A nanobody against a PspA/IM30 family protein

The starting design was a nanobody that sat across helical segments of its target, a PspA/IM30 family protein, and reached onto the loop near the end of the target chain. All the structures and binding outcomes described here were computed, and none was measured.

Target sequence: MFGFIFGWGRKIRKLRKKWDRLREKALKKNEPLKSTILVKMDQIENNLRTLEERRSIARVERARLAKEIEIDLEGVKAMVKTKDEEFLQQQKVQTIRKQ

Starting nanobody: DVQLVESGGGLVQAGGSLRLSCAASGFTFSDYAMYWGRQAPGKGREWVSGIIDYSGKTAYASSVKGRFTISRDNAKNTLYLQMNNLKPEDTALYYCARISLSGGFELYWGQGTQVTVSS

This is the structural model for those sequences.
């Protein structure tokens, strides 16, 4: 039906809009978070471009990629809200502590 | 196991130069963005410089721009920091870090090499 066909198009457009808005916020950050977030956003954009070429992607793979983009955008959203000091003080992951 | 081993620190007079190295092992070095950070006594860790993407784009803290140069040699799995015109305020323990850009961005820091700049 019409809504089913355009449902993926609308979802992809919403992901692009969120990406655009988060990029505007990332550009206002200081280094190192500004450049680090923008690198991640370039990687997300590559995946977003792949979704935007929808004829070449099976429906299951399209859903998986859209979910990956959603998760990555939530990570970016958290990082644009993170203070530089908090980011820089984080420690190595558990493996080192538990050895 | 992931290892980051910094070297090249030492005692140097103000205005002098040092070149720091960070030997990386246990991961595919060329796949990761890399930072230099530093920690002066009694202070939190501060970012110094980074090679931030796979194309080799670099960025610097304003306090070191024009004096420090970050570089990497992917064939040798080594990150470098050339430090020129050193000042007493550059005195710190210098660390390299690998940055995972998956999820919420994870930093993996080395153990550090001491740089002491005398007046």
């Amino acid at each position: 039906m019409f809504g089913f066909i355009f449902g993926w198009g609308r979802k992809i457009r919403k992901l692009r809009k969120k990406w655009d808005r988060l990029r505007e916020k990332a550009l206002k950050k200081n280094e190192p978070l500004k450049s680090t977030i923008l690198v991640k956003m370039d990687q997300i954009e590559n995946n977003l471009r792949t979704l935007e070429e929808r004829r070449s992607i099976a429906r299951v793979e399209r859903a998986r990629l859209a979910k990956e983009i959603e998760i990555d955008l939530e990570g970016v959203k958290a990082m644009v809200k993170t203070k530089d000091e908090e980011f820089l003080q984080q420690q190595k992951v558990q493996t080192i502590r538990k050895q | 196991d992931v290892q980051l081993v910094e070297s090249g620190g030492g005692l140097v007079q103000a205005g002098g130069s040092l070149r720091l190295s960070c030997a990386a092992s246990g991961f595919t070095f060329s796949d990761y963005a890399m930072y230099w950070g530093r920690q002066a006594p009694g202070k939190g860790r501060e970012w110094v410089s980074g090679i931030i993407d796979y194309s080799g784009k670099t960025a610097y803290a304003s306090s070191v721009k024009g004096r420090f140069t970050i570089s990497r040699d992917n064939a040798k799995n080594t990150l470098y920091l050339q430090m020129n015109n050193l000042k007493p305020e550059d005195t710190a323990l210098y660390y390299c870090a690998r940055i995972s850009l998956s999820g919420g961005f994870e930093l993996y820091w080395g153990q550090g090499t001491q740089v002491t700049v005398s007046s």

Residues are numbered sequentially along each chain, not by an antibody scheme. In the binder's CDR3, Phe105 lay among target Thr36, Ile37, Lys40, Met79 and Phe87, bridging two helical segments. Binder Tyr35, in CDR1, rested against target Pro32 and Phe87 and hydrogen-bonded to Thr36, while binder Ile52, Asp53 and Leu101 gathered around target Val39. Binder Leu107 and the framework residues Trp47 and Trp109 met target Leu88, and binder Arg45, Tyr108 and Trp109 engaged the loop beyond it.

In the first trial, Tyr54 to Arg and Phe105 to Pro, applied to this binder, yielded a looser predicted binder. Tyr54, in CDR2, had only grazed target Gln43, whereas Phe105 had been central to the interface. The variant could not be placed reliably on the target. Proline cannot reach as far as a phenyl ring and also constrains the backbone, so I suspect that mutation, although the two were not separated.

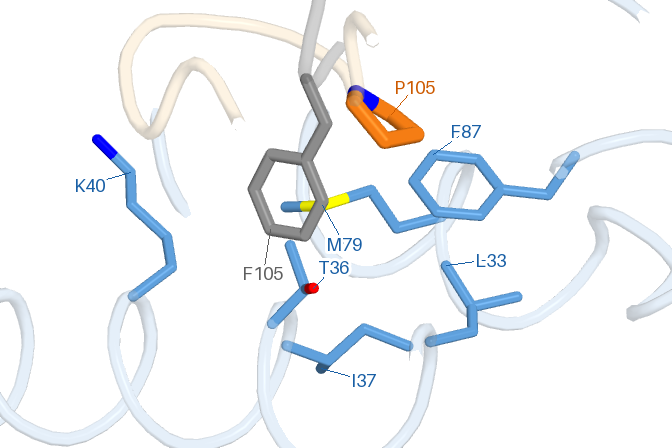
Phe105 to Pro, with the old side chain gray, the new one orange, and target Thr36, Ile37, Lys40, Met79 and Phe87 blue. Dashes in these pictures mark polar contacts in a single prediction; the description keeps to bonds found in a majority of the models.

Carrying Phe29 to Leu, Tyr54 to Arg and Glu106 to Ser, the nanobody was expected to bind more weakly than the starting design. Phe29, in CDR1, had made no lasting contact, and Tyr54 and Glu106 had merely brushed target Gln43 and Gln90, respectively. No dependable bound structure emerged, and such marginal contacts do not explain the loss.

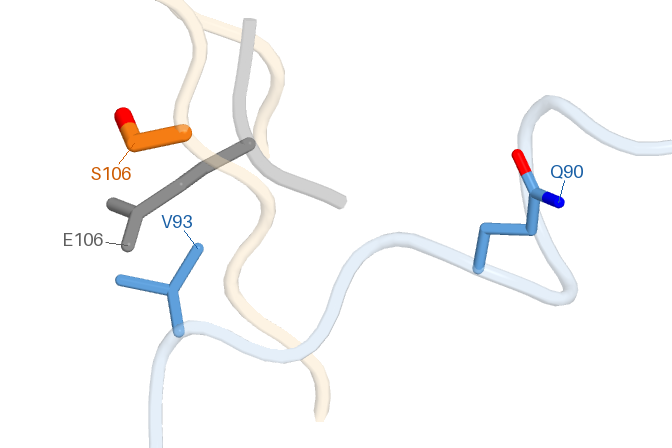
Glu106 to Ser, shown with target Gln90 and Val93.

For the variant with Asp53 to Trp, Ala59 to Met and Phe105 to His, predicted binding was far worse than for the starting design. In CDR2, Asp53 had leaned on target Val39, and Ala59 had just reached Glu31 and Ser35. Both became bulkier, while the ring at 105 became smaller and more polar. The variant's position was uncertain, so crowding at CDR2 and a poorer match to target Met79 and Phe87 are only possible explanations.

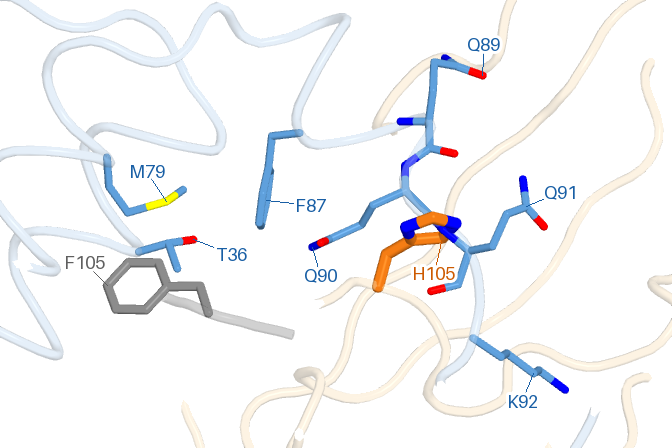
Phe105 to His, with the variant laid onto the earlier design's pose, near target Thr36, Met79, Phe87 and Gln90.

With Asp53 to Ser and Phe105 to Pro, computed binding deteriorated sharply relative to the starting design. Serine shortened the side chain beside target Val39, and proline again removed the ring between the helices. No convincing binding arrangement was found. Replacing Phe105 had now accompanied a loss with different partner mutations, which pointed toward the ring without isolating it.

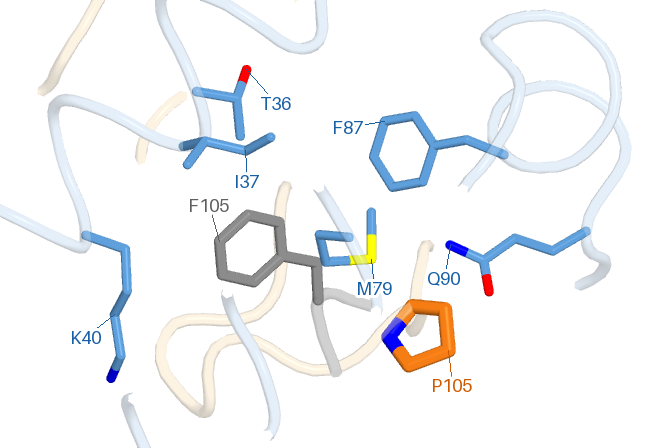
Phe105 to Pro, superposed on the earlier design's pose, with target Thr36, Ile37, Lys40, Met79 and Phe87.

With Ser100 to Asp and Glu106 to Ser, both in CDR3, the modelled interaction benefited, and this became the best design so far. Position 100 had no persistent target contact before or after, and serine at 106 gave up the glutamate's faint touch on target Gln90. The contacts therefore do not account for the gain. The pair moved a negative charge along the loop, which might have affected its shape or its electrostatics against this basic target. Both mutations were carried forward.

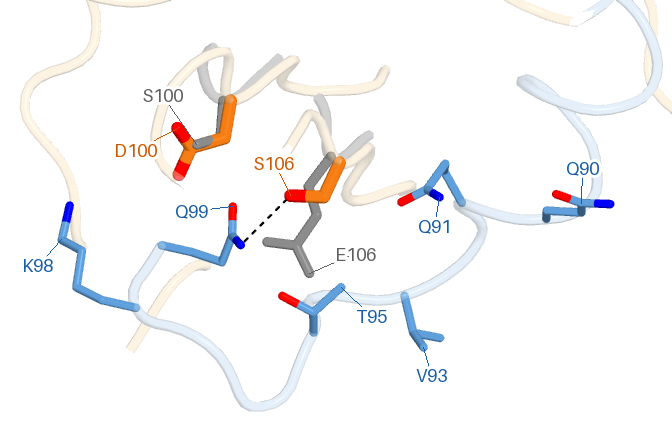
Glu106 to Ser and Ser100 to Asp, with target Gln90, Gln91, Val93 and Lys98.

Tyr35 to Phe and Ile52 to Thr, applied to that design, yielded a much looser predicted binder. Tyr35 had combined ring contacts to target Pro32 and Phe87 with a hydrogen bond to Thr36, and Ile52 had lain against target Ser35. Phenylalanine keeps the ring but lacks the hydroxyl, while threonine is smaller and more polar than isoleucine. The variant had no well-defined placement, and either change could have been costly.

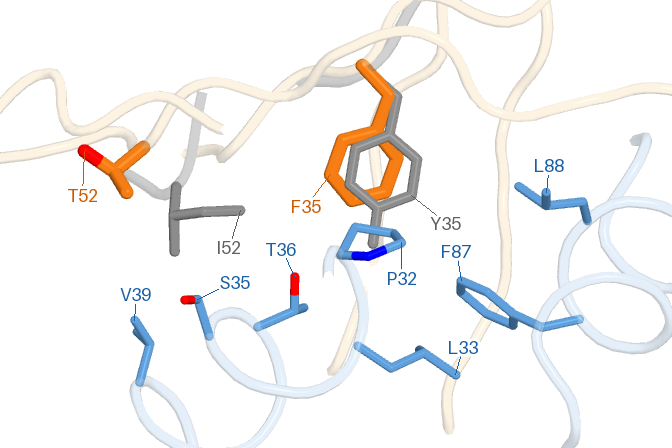
Tyr35 to Phe and Ile52 to Thr, laid onto the earlier design's pose, with target Pro32, Ser35, Thr36 and Phe87.

Carrying Tyr35 to Gln and Tyr108 to Phe, the binder was predicted to be far weaker than the best design so far. Glutamine can form hydrogen bonds, but it has no aromatic face to offer target Pro32 and Phe87. Tyr108, which in this design lay against target Gln94, lost only its hydroxyl. Position 35 seems the likelier cause, though there was no trustworthy complex in which to check.

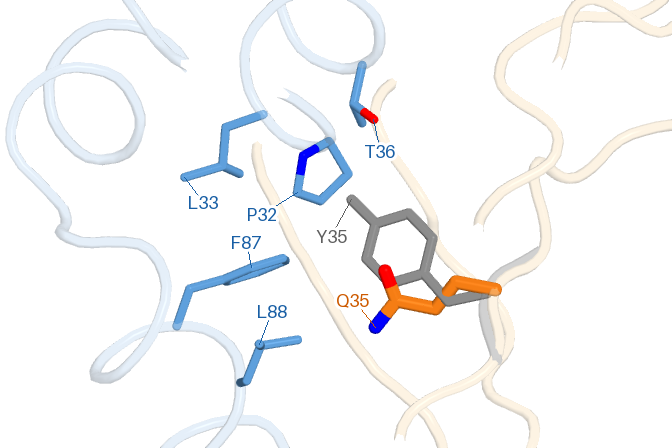
Tyr35 to Gln, overlaid on the earlier design's pose, beside target Pro32, Thr36, Phe87 and Leu88.

For the Tyr32 to Gln and Phe105 to Ser variant, the modelled interface bound far worse. Binder Tyr32 had not engaged the target consistently, while Phe105 had been in contact with target Ile37, Lys40 and Met79. A small polar serine would presumably leave that largely hydrocarbon surface uncovered, but the new contacts could not be established, and an indirect effect through CDR1 remains possible.

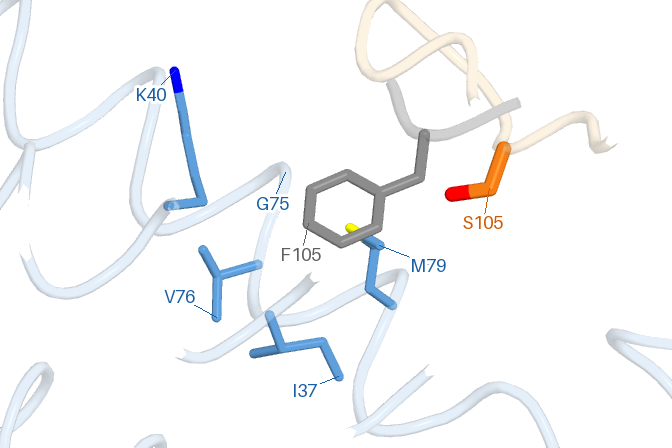
Phe105 to Ser, with target Ile37, Lys40, Val76 and Met79.

With Ile99 to Val and Gly104 to Ile, predicted binding improved on the best design so far. Both positions are in CDR3. Valine at 99 skimmed target Thr36 just as isoleucine had. Gly104 had made no regular contact, and the isoleucine replacing it reached target Ala78. That added nonpolar contact is a plausible contributor, but its effect cannot be separated from the shortening at 99. Both mutations went forward.

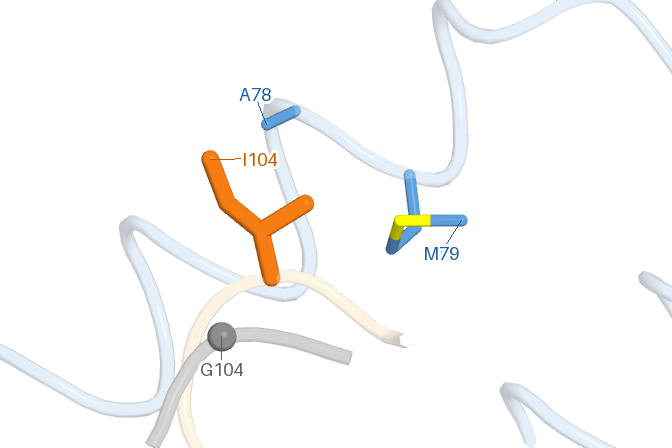
Gly104 to Ile, beside target Ala78 and Met79.

With Ala33 to Leu alone, the computed interaction benefited, and the mutation was kept. The alanine, in CDR1, had no stable contact with the target, whereas the longer leucine settled against target Val39. Binder Ile52 lost its own contact with that valine, so the exchange was evidently favorable overall. A branched aliphatic side chain is a natural partner for valine, and leucine probably covered it better from this position.

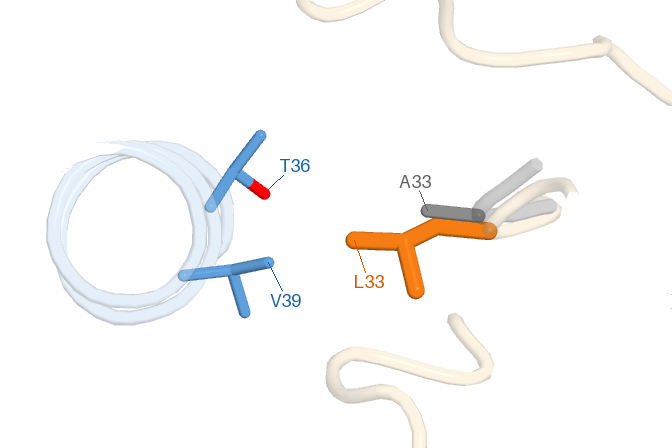
Ala33 to Leu, with target Thr36 and Val39.

Phe29 to Leu, Tyr54 to Arg and Ile104 back to Gly together yielded a tighter predicted binder, which became the best design so far. Position 29 stayed out of the interface. Arg54 lay against target Val39, as the tyrosine by then did, presumably using its aliphatic stem. Glycine surrendered the contact with target Ala78, but new ones appeared elsewhere: binder Leu33 with target Thr36, binder Tyr35 with target Leu88, and binder Phe105 with target Val76. This suggests that the nanobody seated itself more closely. The same mutations at 29 and 54 had been part of a loss in the second trial, before Leu33, Val99 and Asp100 were present, so their value may depend on their surroundings.

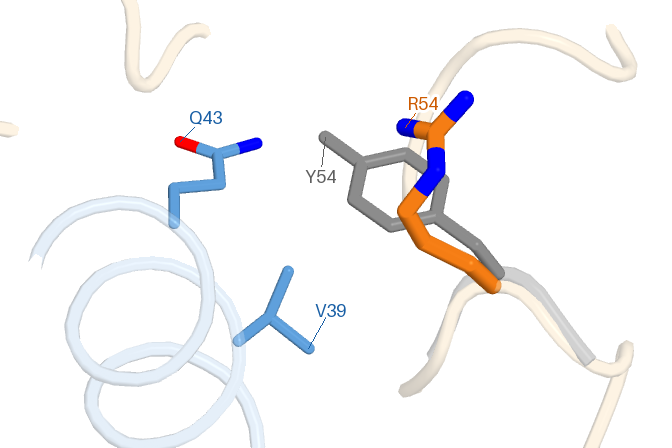
Tyr54 to Arg, with target Val39 and Gln43.

Carrying Leu107 to Glu, the nanobody was expected to bind far more weakly than the best design so far. This CDR3 leucine had covered target Phe87 and Leu88 while its backbone hydrogen-bonded to the backbone of Lys92. The variant could not be positioned with any certainty. Glutamate could in principle make the same backbone bond, so the likely problem was placing a charge against two hydrophobic side chains.

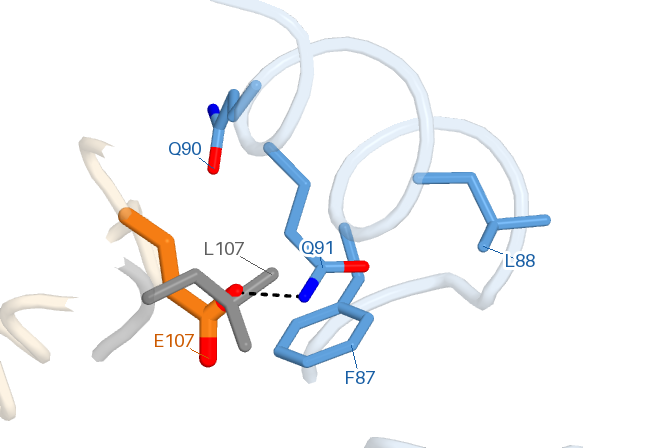
Leu107 to Glu, near target Phe87, Leu88, Gln90 and Gln91.

For the Leu101 to Phe and Ser106 to Ile variant, computed binding was far worse. Leu101 had contacted target Val39 and Lys40, with a backbone hydrogen bond to the lysine. Phenylalanine kept both neighbors and added Thr36, but the hydrogen bond disappeared. Ser106 had rested on target Lys92, whereas isoleucine only brushed Gln90. Binder Tyr35 also parted from target Leu88, and binder Arg54 from target Val39. The extra bulk at one or both CDR3 positions may have shifted the whole fit.

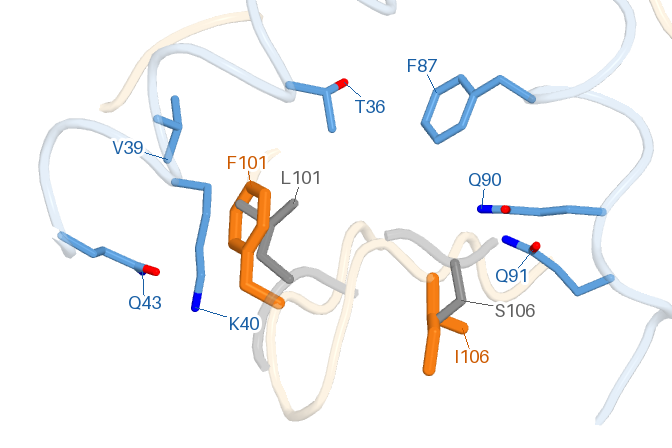
Leu101 to Phe and Ser106 to Ile, with target Thr36, Val39, Lys40 and Gln90.

With Phe105 to Asp alone, predicted binding deteriorated severely. The phenyl ring had been surrounded by target Thr36, Ile37, Lys40, Val76, Met79 and Phe87, and the aspartate variant gave no reliable complex. This trial isolated position 105. Even with a lysine nearby, the site appears to favor nonpolar bulk, and a short carboxylate would fill little of it while being costly to strip of water.

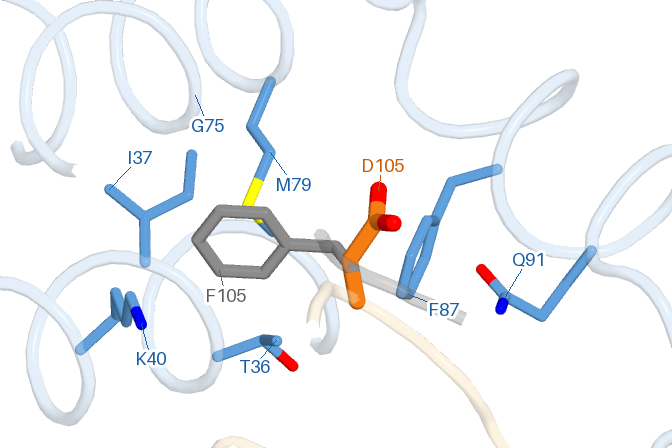
Phe105 to Asp, among target Thr36, Ile37, Lys40, Met79 and Phe87.

With Tyr35 to Ile, the modelled interaction suffered. Tyrosine had pressed against target Pro32, Phe87 and Leu88 and hydrogen-bonded to Thr36. Isoleucine made only glancing contact with Pro32 and Leu88, and no hydrogen bond. Farther away, binder Arg54 lost target Val39 and binder Phe105 lost target Phe87. Hydrophobicity alone thus seems insufficient here, where tyrosine supplied reach, a flat face and a polar tip.

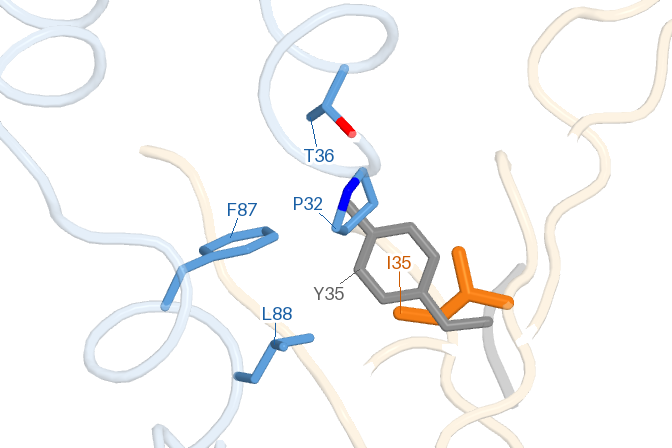
Tyr35 to Ile, with target Pro32, Thr36, Phe87 and Leu88.

Phe105 to Tyr, applied to the best design so far, yielded a far looser predicted binder. The new ring still met target Met79 and Phe87 and now reached Gln90, but it no longer contacted Thr36, Ile37, Lys40 or Val76. The only chemical difference was a hydroxyl. I infer that the site had no room or suitable partner for it, so the ring moved and stopped bridging the helices.

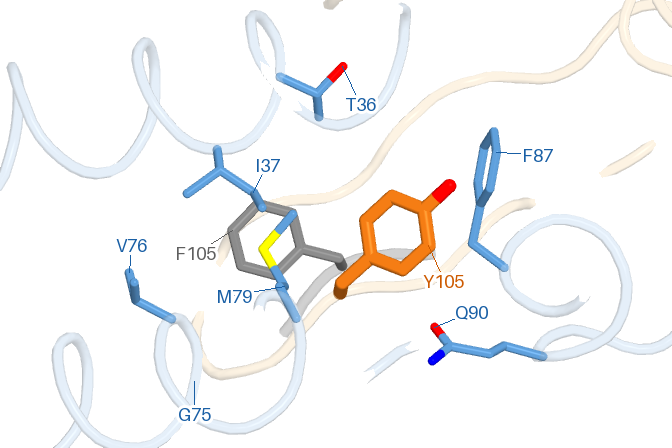
Phe105 to Tyr, with target Thr36, Ile37, Val76, Met79, Phe87 and Gln90.

Carrying Ile52 to Tyr, Lys57 to Pro and Asp100 to Leu, the binder was predicted to be much weaker than the best design so far. In CDR2, position 52 switched from target Ser35 to Val39, and Pro57 grazed that valine where the lysine had made no consistent contact. Position 100 remained off the interface. Meanwhile binder Leu33, Arg54 and Leu101 all lost their hold on Val39. The large tyrosine may have displaced them, although the proline or the loss of the aspartate could also have mattered.

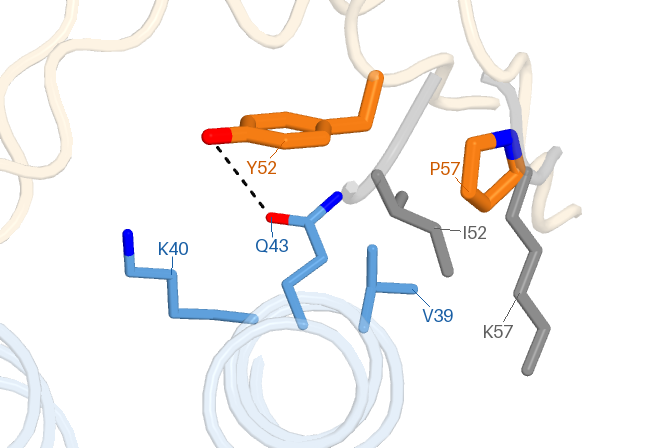
Ile52 to Tyr and Lys57 to Pro, with the old binder laid onto the new pose, near target Val39, Lys40 and Gln43.

The best design overall came from the eleventh trial. It was predicted to bind far better than the start, and its interface was modelled with confidence. It carried Phe29 to Leu, Ala33 to Leu, Tyr54 to Arg, Ile99 to Val, Ser100 to Asp and Glu106 to Ser, with glycine restored at 104.

Final nanobody: DVQLVESGGGLVQAGGSLRLSCAASGFTLSDYLMYWGRQAPGKGREWVSGIIDRSGKTAYASSVKGRFTISRDNAKNTLYLQMNNLKPEDTALYYCARVDLSGGFSLYWGQGTQVTVSS

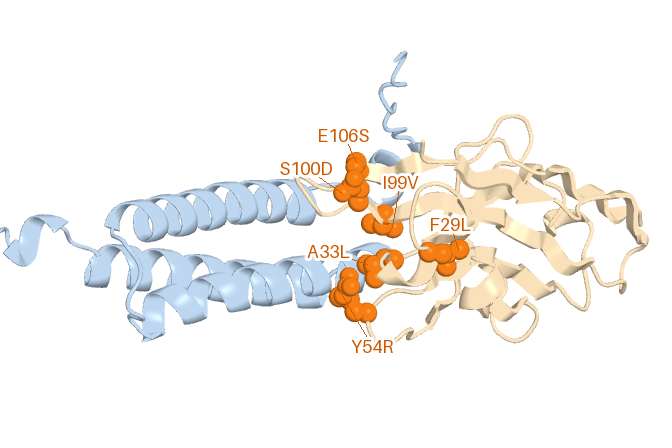
The whole final complex, with the target pale blue, the binder pale orange, and the side chains that differ from the start as orange spheres.

Against this target, the predictions favor closely fitted nonpolar side chains supported by hydrogen bonds. On the binder, they favor phenylalanine at 105, spanning the site lined by target Ile37, Val76, Met79 and Phe87; tyrosine at 35, with its ring on target Pro32, Phe87 and Leu88 and its hydrogen bond to Thr36; and leucine at 107, over target Phe87 and Leu88. Around target Val39 they favor leucine at binder position 33, the one gain traced to a single mutation, alongside binder Leu101, Arg54 and Ile52. The framework residues Arg45, Trp47 and Trp109 complete the modelled interface around target Leu88, though they were never varied.

The predictions argue against negative charge at binder positions 105 and 107, against even an added hydroxyl at 105, and against trading Tyr35 for an aliphatic side chain. Less certainly, because those mutations came in combinations, they also discourage extra bulk at 52, 101 and 106, where new local contacts came with the loss of established ones elsewhere.